A binder at this site on the endoribonuclease YbeY, from an Oscillospiraceae bacterium, faced a mixed chemical problem: covering hydrophobic side chains while satisfying the carboxylates, histidines and exposed backbone around them. All structures and binding effects described here were computed, not measured.

Target sequence: MNYIDLSIGEGVSFKKEQEDIIYDIVNKVCDEEKLPFDIYLSVIVVSKEEIRKINLEQRNIDKPTDVLSFPSLNFSKDYKLLDKIDKKDLDPQYNAVFLGDMVICYDKIIEQAEEYGHSKERELSYLTVHSMYHLLGYDHEDLQMKKDMRLKEEKILSL

Starting minibinder, 65 residues: NPELDAIEREVESHPFRSYVKVFLRLMAVLERDDSPEVREQIAEILAKVEEIREKYGQAPLAAYV

Modelled complex:
């Protein structure tokens, strides 16, 4: 069984409806990728000020953002296929693979949804899928990787 | 600082735990006590997070958008 450690920061609104979106997306991605293991994921919902501090610390960018992803799995040098995950990648407490942190600024997502003419549910769903694929080692630094990642994201969002 | 000592012990006992939760707890301590001693201990704890991640074969700490 997949495990999500969800933390909601002080002064931040994130209700059951948003939580259900996170759980739904995480499970859909794990099923679609046919992961042969359970996952453990930390999801932290923060204020614009908090994500700004994290973004500054980690990326040297003094601005809030919508989502930050902190992968735990090490895909250095050659992209590691997900079927190469071994026992040392398991969290012994949960007997699951720790994917890392997903940091969400829902206030920023609401602003972006309004700006783009999307529902906030649609925007949250997209960014959650996007973050999940980063946590699984996907990236969009070149055109082929970007295309591959987008196709996976679109498939999840259609389910 | 006994609060920072507790955070440090938690970091050492749970190598597959959230960096971000640790960072946010450290910032909360710093907001209440901005002394040089607290700043130094916070830096040591963050360095230990990186050391533990490397020890357990985790990716270098990096944020993606």

## Variant 1: Y64R

Binder Tyr64, in the C-terminal loop, paired backbones with target Ser69 and lay against Pro71 and His134. Under Y64R, predicted binding was essentially unaffected, so tyrosine stayed. Arginine kept these contacts, suggesting that they did not require a ring.

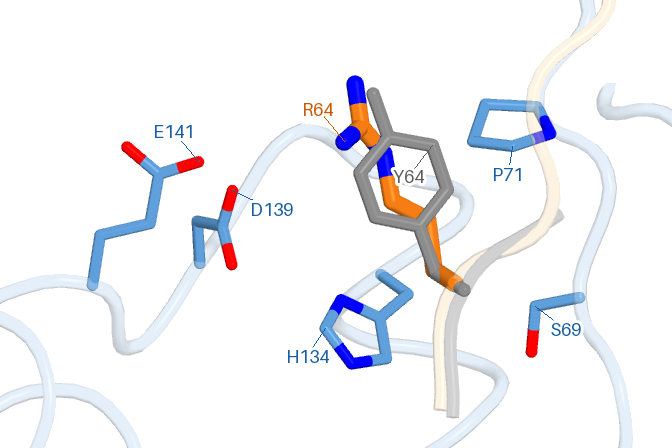
Y64R near target Ser69, Pro71 and His134, with the old side chain gray, the new one orange and target residues blue. Only one of the repeated predictions is pictured each time, with dashes for its possible hydrogen bonds; only those that persist from model to model count as bonds in the text.

## Variant 2: A63V

Neighbouring Ala63 rested on target Arg59 and Phe70. In a word, the prediction for A63V was worse. Valine also reached target Gln58 and Leu68, but binder Leu61 lost its packing, perhaps because the branched side chain displaced the loop.

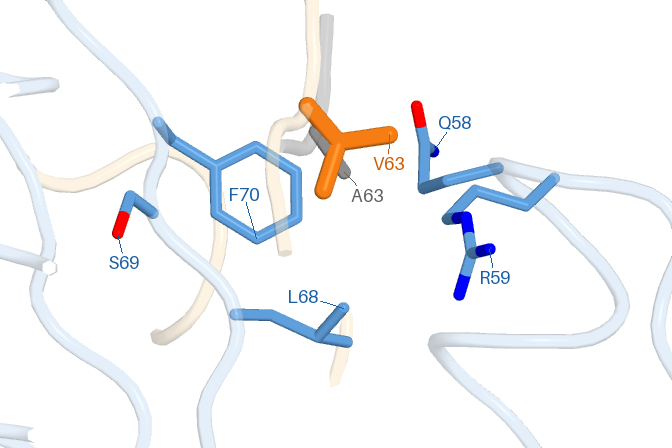
A63V beside target Gln58, Arg59, Leu68 and Phe70.

## Variant 3: L61V

Consider Leu61, which touched target Gln58 and Phe70 from the same loop. L61V helped predicted binding and was carried forward. Valine retained only Phe70, and binder Leu24 left target Glu50, so the contacts did not explain the gain.

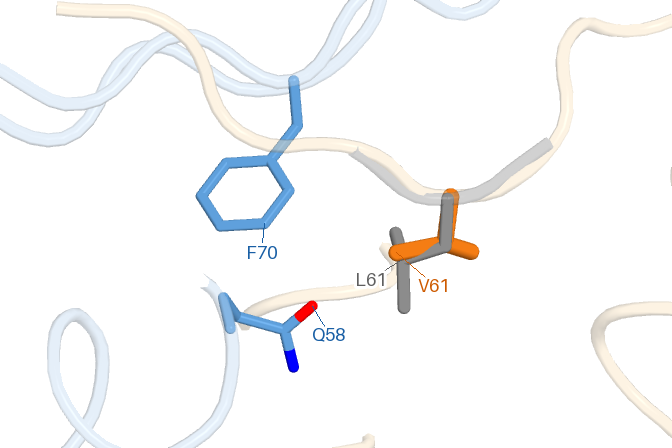
L61V beside target Gln58 and Phe70.

## Variant 4: A63N

In the L61V design, Ala63 still met target Arg59 and Phe70. Under A63N, the modelled interaction was disfavoured. Asparagine hydrogen-bonded to the backbone of target Gln58, but binder Val61 lost Phe70, again suggesting crowding.

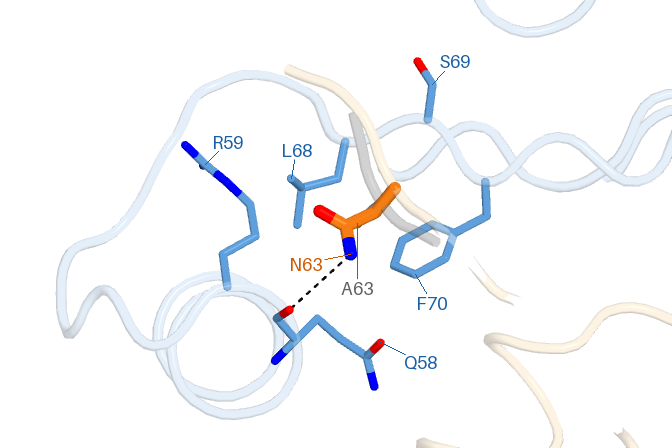
A63N near target Gln58, Arg59 and Phe70.

## Variant 5: Y19E

Tyr19, in the binder's second helix, hydrogen-bonded to target Gln58, packed against it and Phe70, and bound Asp101 through its backbone. The computed verdict on Y19E was far worse. Glutamate only grazed Asp101, and binder Val20 lost its own bond there. Losing the ring and placing like charges together probably both hurt.

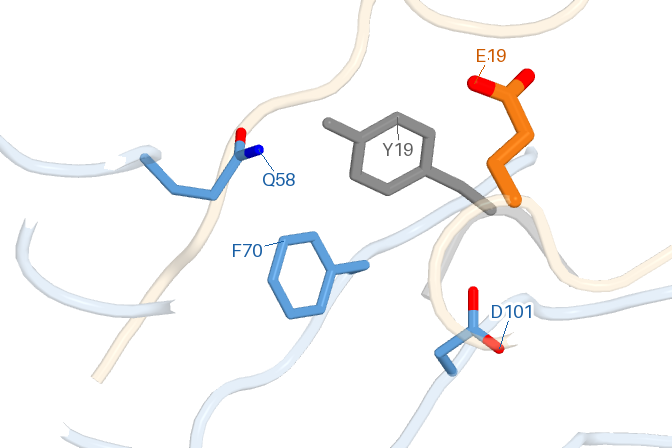
Y19E with target Gln58, Phe70 and Asp101.

## Variant 6: L24I/G57F/V65T

Helical Leu24 touched target Ile54, loop residue Gly57 brushed Asn74 and Lys88, and terminal Val65 met Arg59 while its backbone bonded to His130, His134 and His140. These substitutions hurt predicted binding greatly. Ile24 added target Ile44 and Phe57 reached Ser72, but the new threonine held nothing steadily, and the binder's backbone bonds to Asp101 vanished. No single cause was isolated.

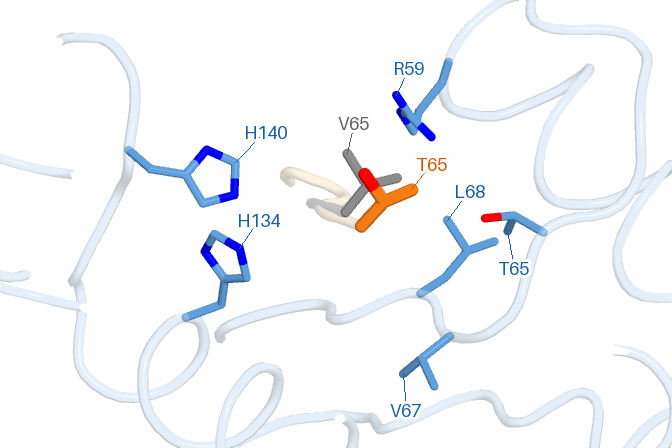
V65T near target Arg59, His134 and His140.

## Variant 7: F16Y/V61Q/A63M

Binder loop residue Phe16 touched target Asp91 and bonded through its backbone to Tyr40; Val61 and Ala63 shared target Phe70. Under this variant, the modelled interaction was strongly disfavoured. Tyr16 disengaged, Gln61 kept Phe70, and Met63 added target Gln58 and Leu68. Binder Tyr19 lost its hydrogen bonds and Phe70 packing, a plausible source of the penalty.

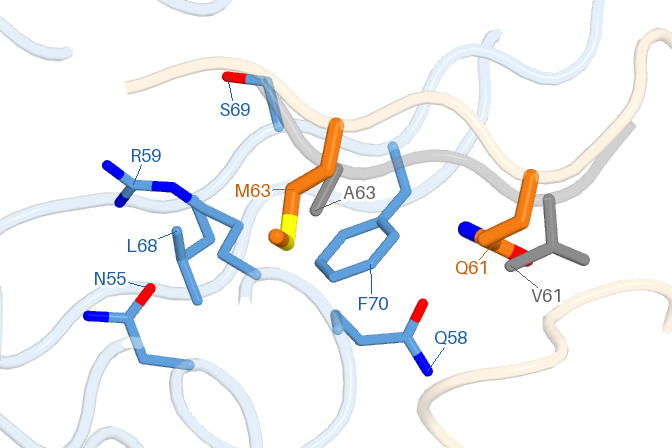
V61Q/A63M beside target Gln58, Arg59, Leu68 and Phe70.

## Variant 8: F16Y/L24F/Y64Q

Binder Phe16 contacted target Tyr40 and Asp91, Leu24 met Ile54, and Tyr64 met Ser69, Pro71 and His134. In short, the prediction was far worse. Tyr16 shifted to target Phe98, Phe24 reached Gly9, Ile44, Val46 and Glu50, and Gln64 kept tyrosine's partners. Binder Tyr19 and Val20 lost their bonds to Asp101, suggesting a displaced helix.

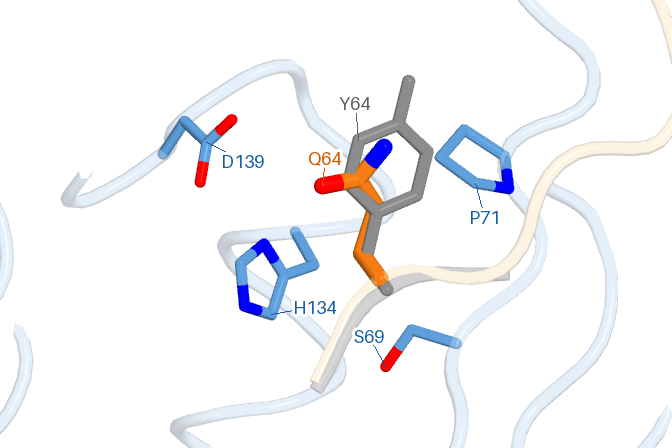
Y64Q with target Ser69, Pro71 and His134.

## Variant 9: R53S/G57L/V65Y

Take Arg53, in the binder's third helix, which bonded to target Pro71's backbone, along with lightly engaged Gly57 and histidine-bound Val65. Replacing them badly hurt predicted binding. Ser53 made no lasting contact, Leu57 met target Ser72, and Tyr65 added target Thr65 and Asp66 but kept only His134 among the histidines. New packing apparently could not offset lost hydrogen bonds.

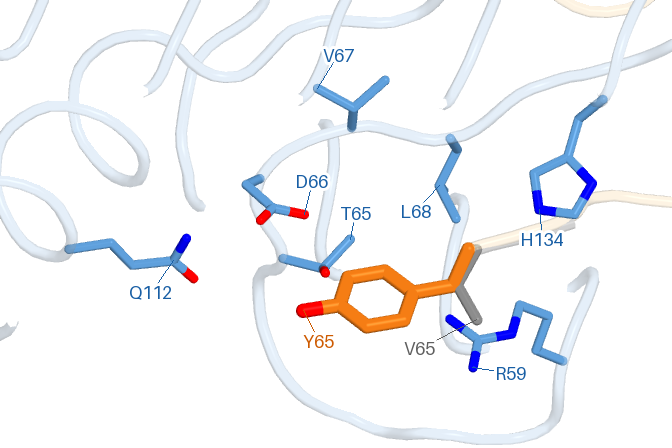
V65Y near target Arg59, Thr65, Asp66 and His134.

## Variant 10: K21E/Q58H/A63L

Helical Lys21 formed a salt bridge with target Asp5 and a hydrogen bond with Ser7. Binder Gln58 bonded to Ser72, and Ala63 met Arg59 and Phe70. With these substitutions, the computed interaction was heavily disfavoured. Glu21 lost both polar links, His58 kept Ser72, and Leu63 added target Gln58. Charge repulsion and crowding were both plausible.

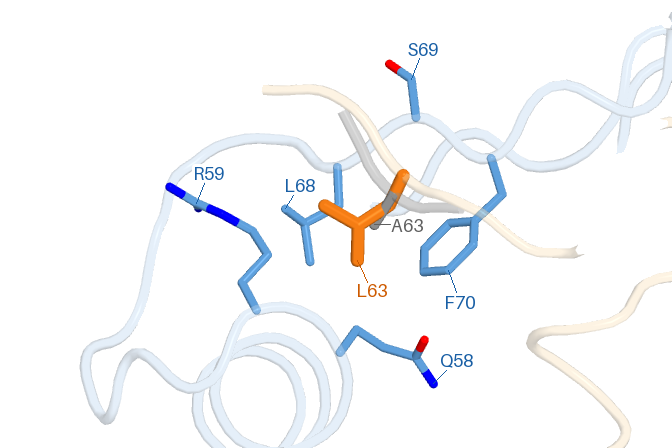
A63L beside target Gln58, Arg59 and Phe70.

## Variant 11: A59H/A63W/V65L

Binder Ala59 paired backbones with target Ser72 and touched Asn74; further along the loop, Ala63 met Phe70 and Val65 held the histidines. Summed up, the prediction was much worse. His59 kept the pairing and Trp63 bonded to target Gln58's backbone, but Leu65 only skimmed its surroundings. The combined bulk may have unseated the terminus.

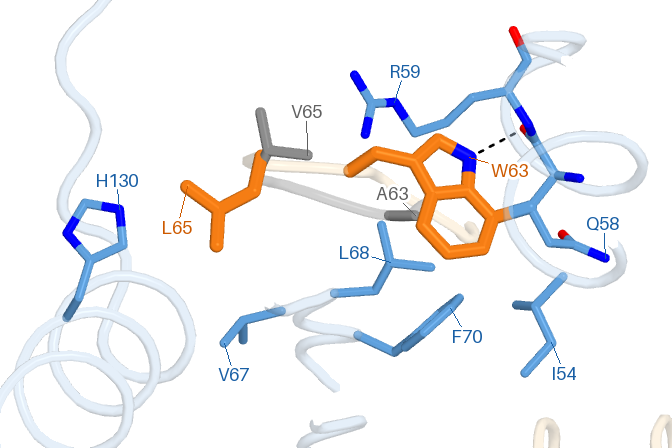
A63W/V65L near target Gln58, Arg59, Phe70 and His130.

## Variant 12: F16Y/Y19H/V20N

Now consider helical Val20, which nestled against target Ile44, Phe70, Asp101 and Val103, with binder Phe16 on Asp91 and Tyr19 on Gln58 and Phe70. This variant sharply weakened predicted binding. Tyr16 touched target Asp91 and Pro92, His19 kept only the Gln58 bond, and Asn20 met Ile54 and Val103. The more polar helix probably suited this hydrophobic patch poorly.

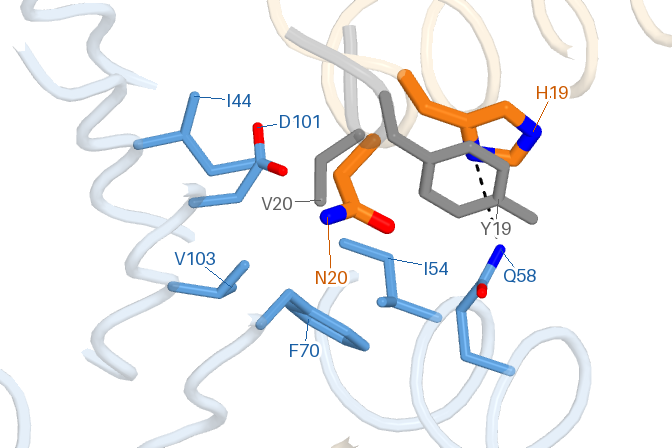
Y19H/V20N with target Ile44, Gln58, Phe70, Asp101 and Val103.

## Variant 13: A63L

Binder Ala63, against target Arg59 and Phe70, was the only residue changed. Under A63L, the modelled interaction was strongly disfavoured. Leucine added target Gln58 and Leu68 with no losses elsewhere. The contacts did not explain the penalty, though limited room would fit every substitution tried here.

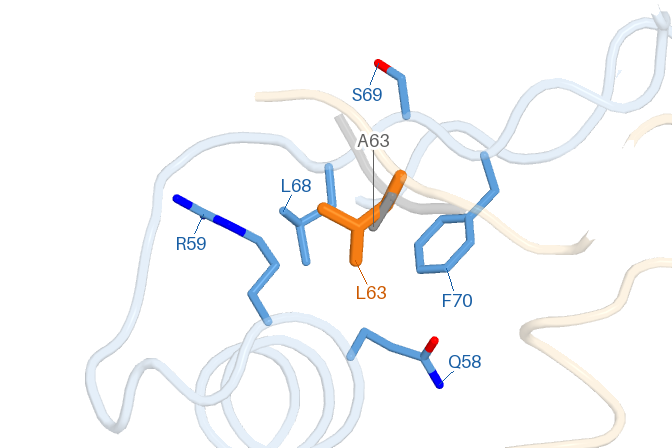
A63L among target Gln58, Arg59, Leu68 and Phe70.

## Variant 14: A59Y/A62E/A63Y

Binder Ala59 paired with target Ser72, Ala62 grazed Ser69 through Pro71, and Ala63 met Arg59 and Phe70. The computed verdict was far worse. Glu62 gained a salt bridge to Arg59, but Tyr59 lost the pairing, Tyr63 made only glancing contacts, and binder Tyr19 left target Gln58 and Phe70. The enlarged loop probably no longer fitted.

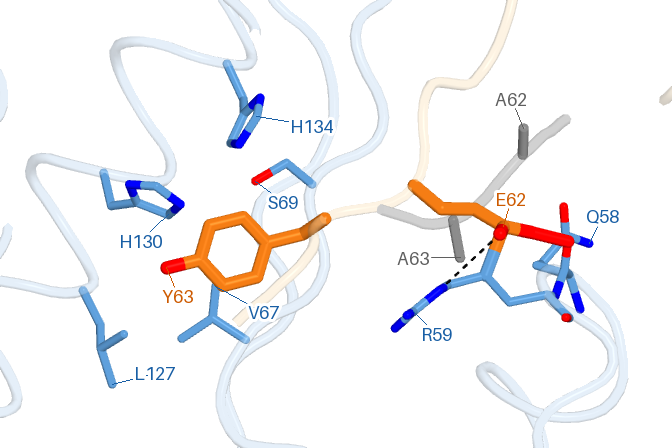
A62E/A63Y near target Arg59, Val67 and Ser69, with the old binder laid onto the new pose.

## Variant 15: A59I/V61P/Y64F

Look next at binder Ala59 and Tyr64, paired with target Ser72 and Ser69, and Val61, which touched Phe70. Substituting them hurt predicted binding. Both pairings survived, with Ile59 adding target Pro71 and Phe64 adding Asp139. Pro61 disengaged, however, and binder Arg53 and Gln58 lost their hydrogen bonds, possibly reflecting a reshaped loop.

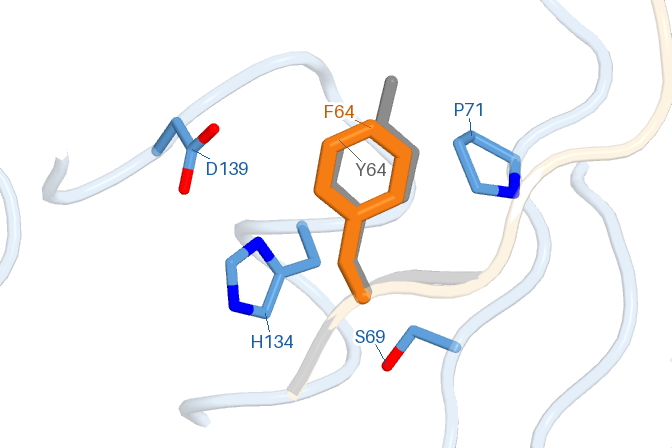
Y64F beside target Ser69, Pro71, His134 and Asp139.

## Variant 16: F16R/E54H/Q58M

Binder Phe16 contacted target Tyr40 and Asp91, helical Glu54 had no steady partner, and binder Gln58 bonded to Ser72. Under this variant, the predicted interaction was favoured over that of the best design so far, and the substitutions were kept. Arg16 retained target Tyr40, bonded to Lys88's backbone and lay against Phe98. His54 remained unengaged, while Met58 packed against Ser72. Arginine may have suited the acidic neighbourhood of target Asp89 and Asp91, but its contribution was not isolated.

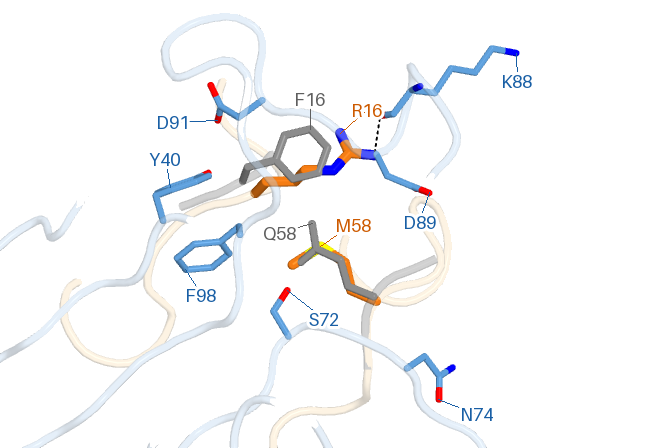
F16R/Q58M with target Tyr40, Ser72, Lys88 and Phe98.

## What the predictions favoured

The best design overall carried F16R/E54H/Q58M/L61V: NPELDAIEREVESHPRRSYVKVFLRLMAVLERDDSPEVREQIAEILAKVEEIRHKYGMAPVAAYV

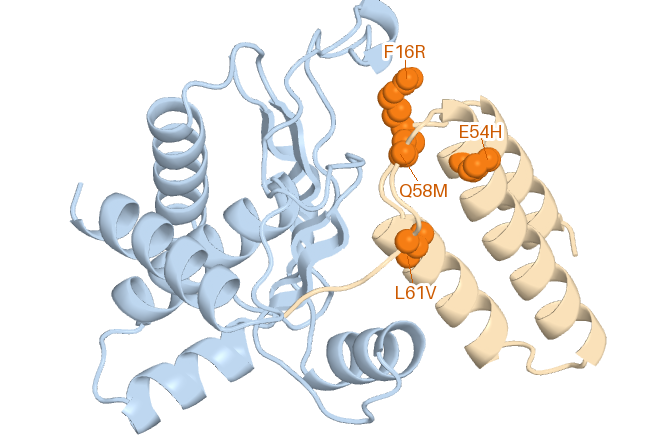
The final complex, with the target pale blue, the binder pale orange and side chains changed from the start as orange spheres.

The predictions favoured preserving two binder regions. The second helix supplied aromatic Tyr19 and hydrophobic Val20 against target Phe70, their backbones bonded to Asp101, and positive Lys21 opposite Asp5. The C-terminal loop used its backbone, joining positions 59 and 64 to target Ser72 and Ser69, and Val65 to the histidines, while nearby binder Arg53 held Pro71.

Compact side chains were preferred in that loop: valine over leucine at 61, and alanine at 63. Position 64 tolerated arginine, whereas Arg16, His54 and Met58 were supported only as a set. The predictions argued against glutamate at 19, anything larger than alanine at 63, and extra packing bought at the expense of backbone hydrogen bonds.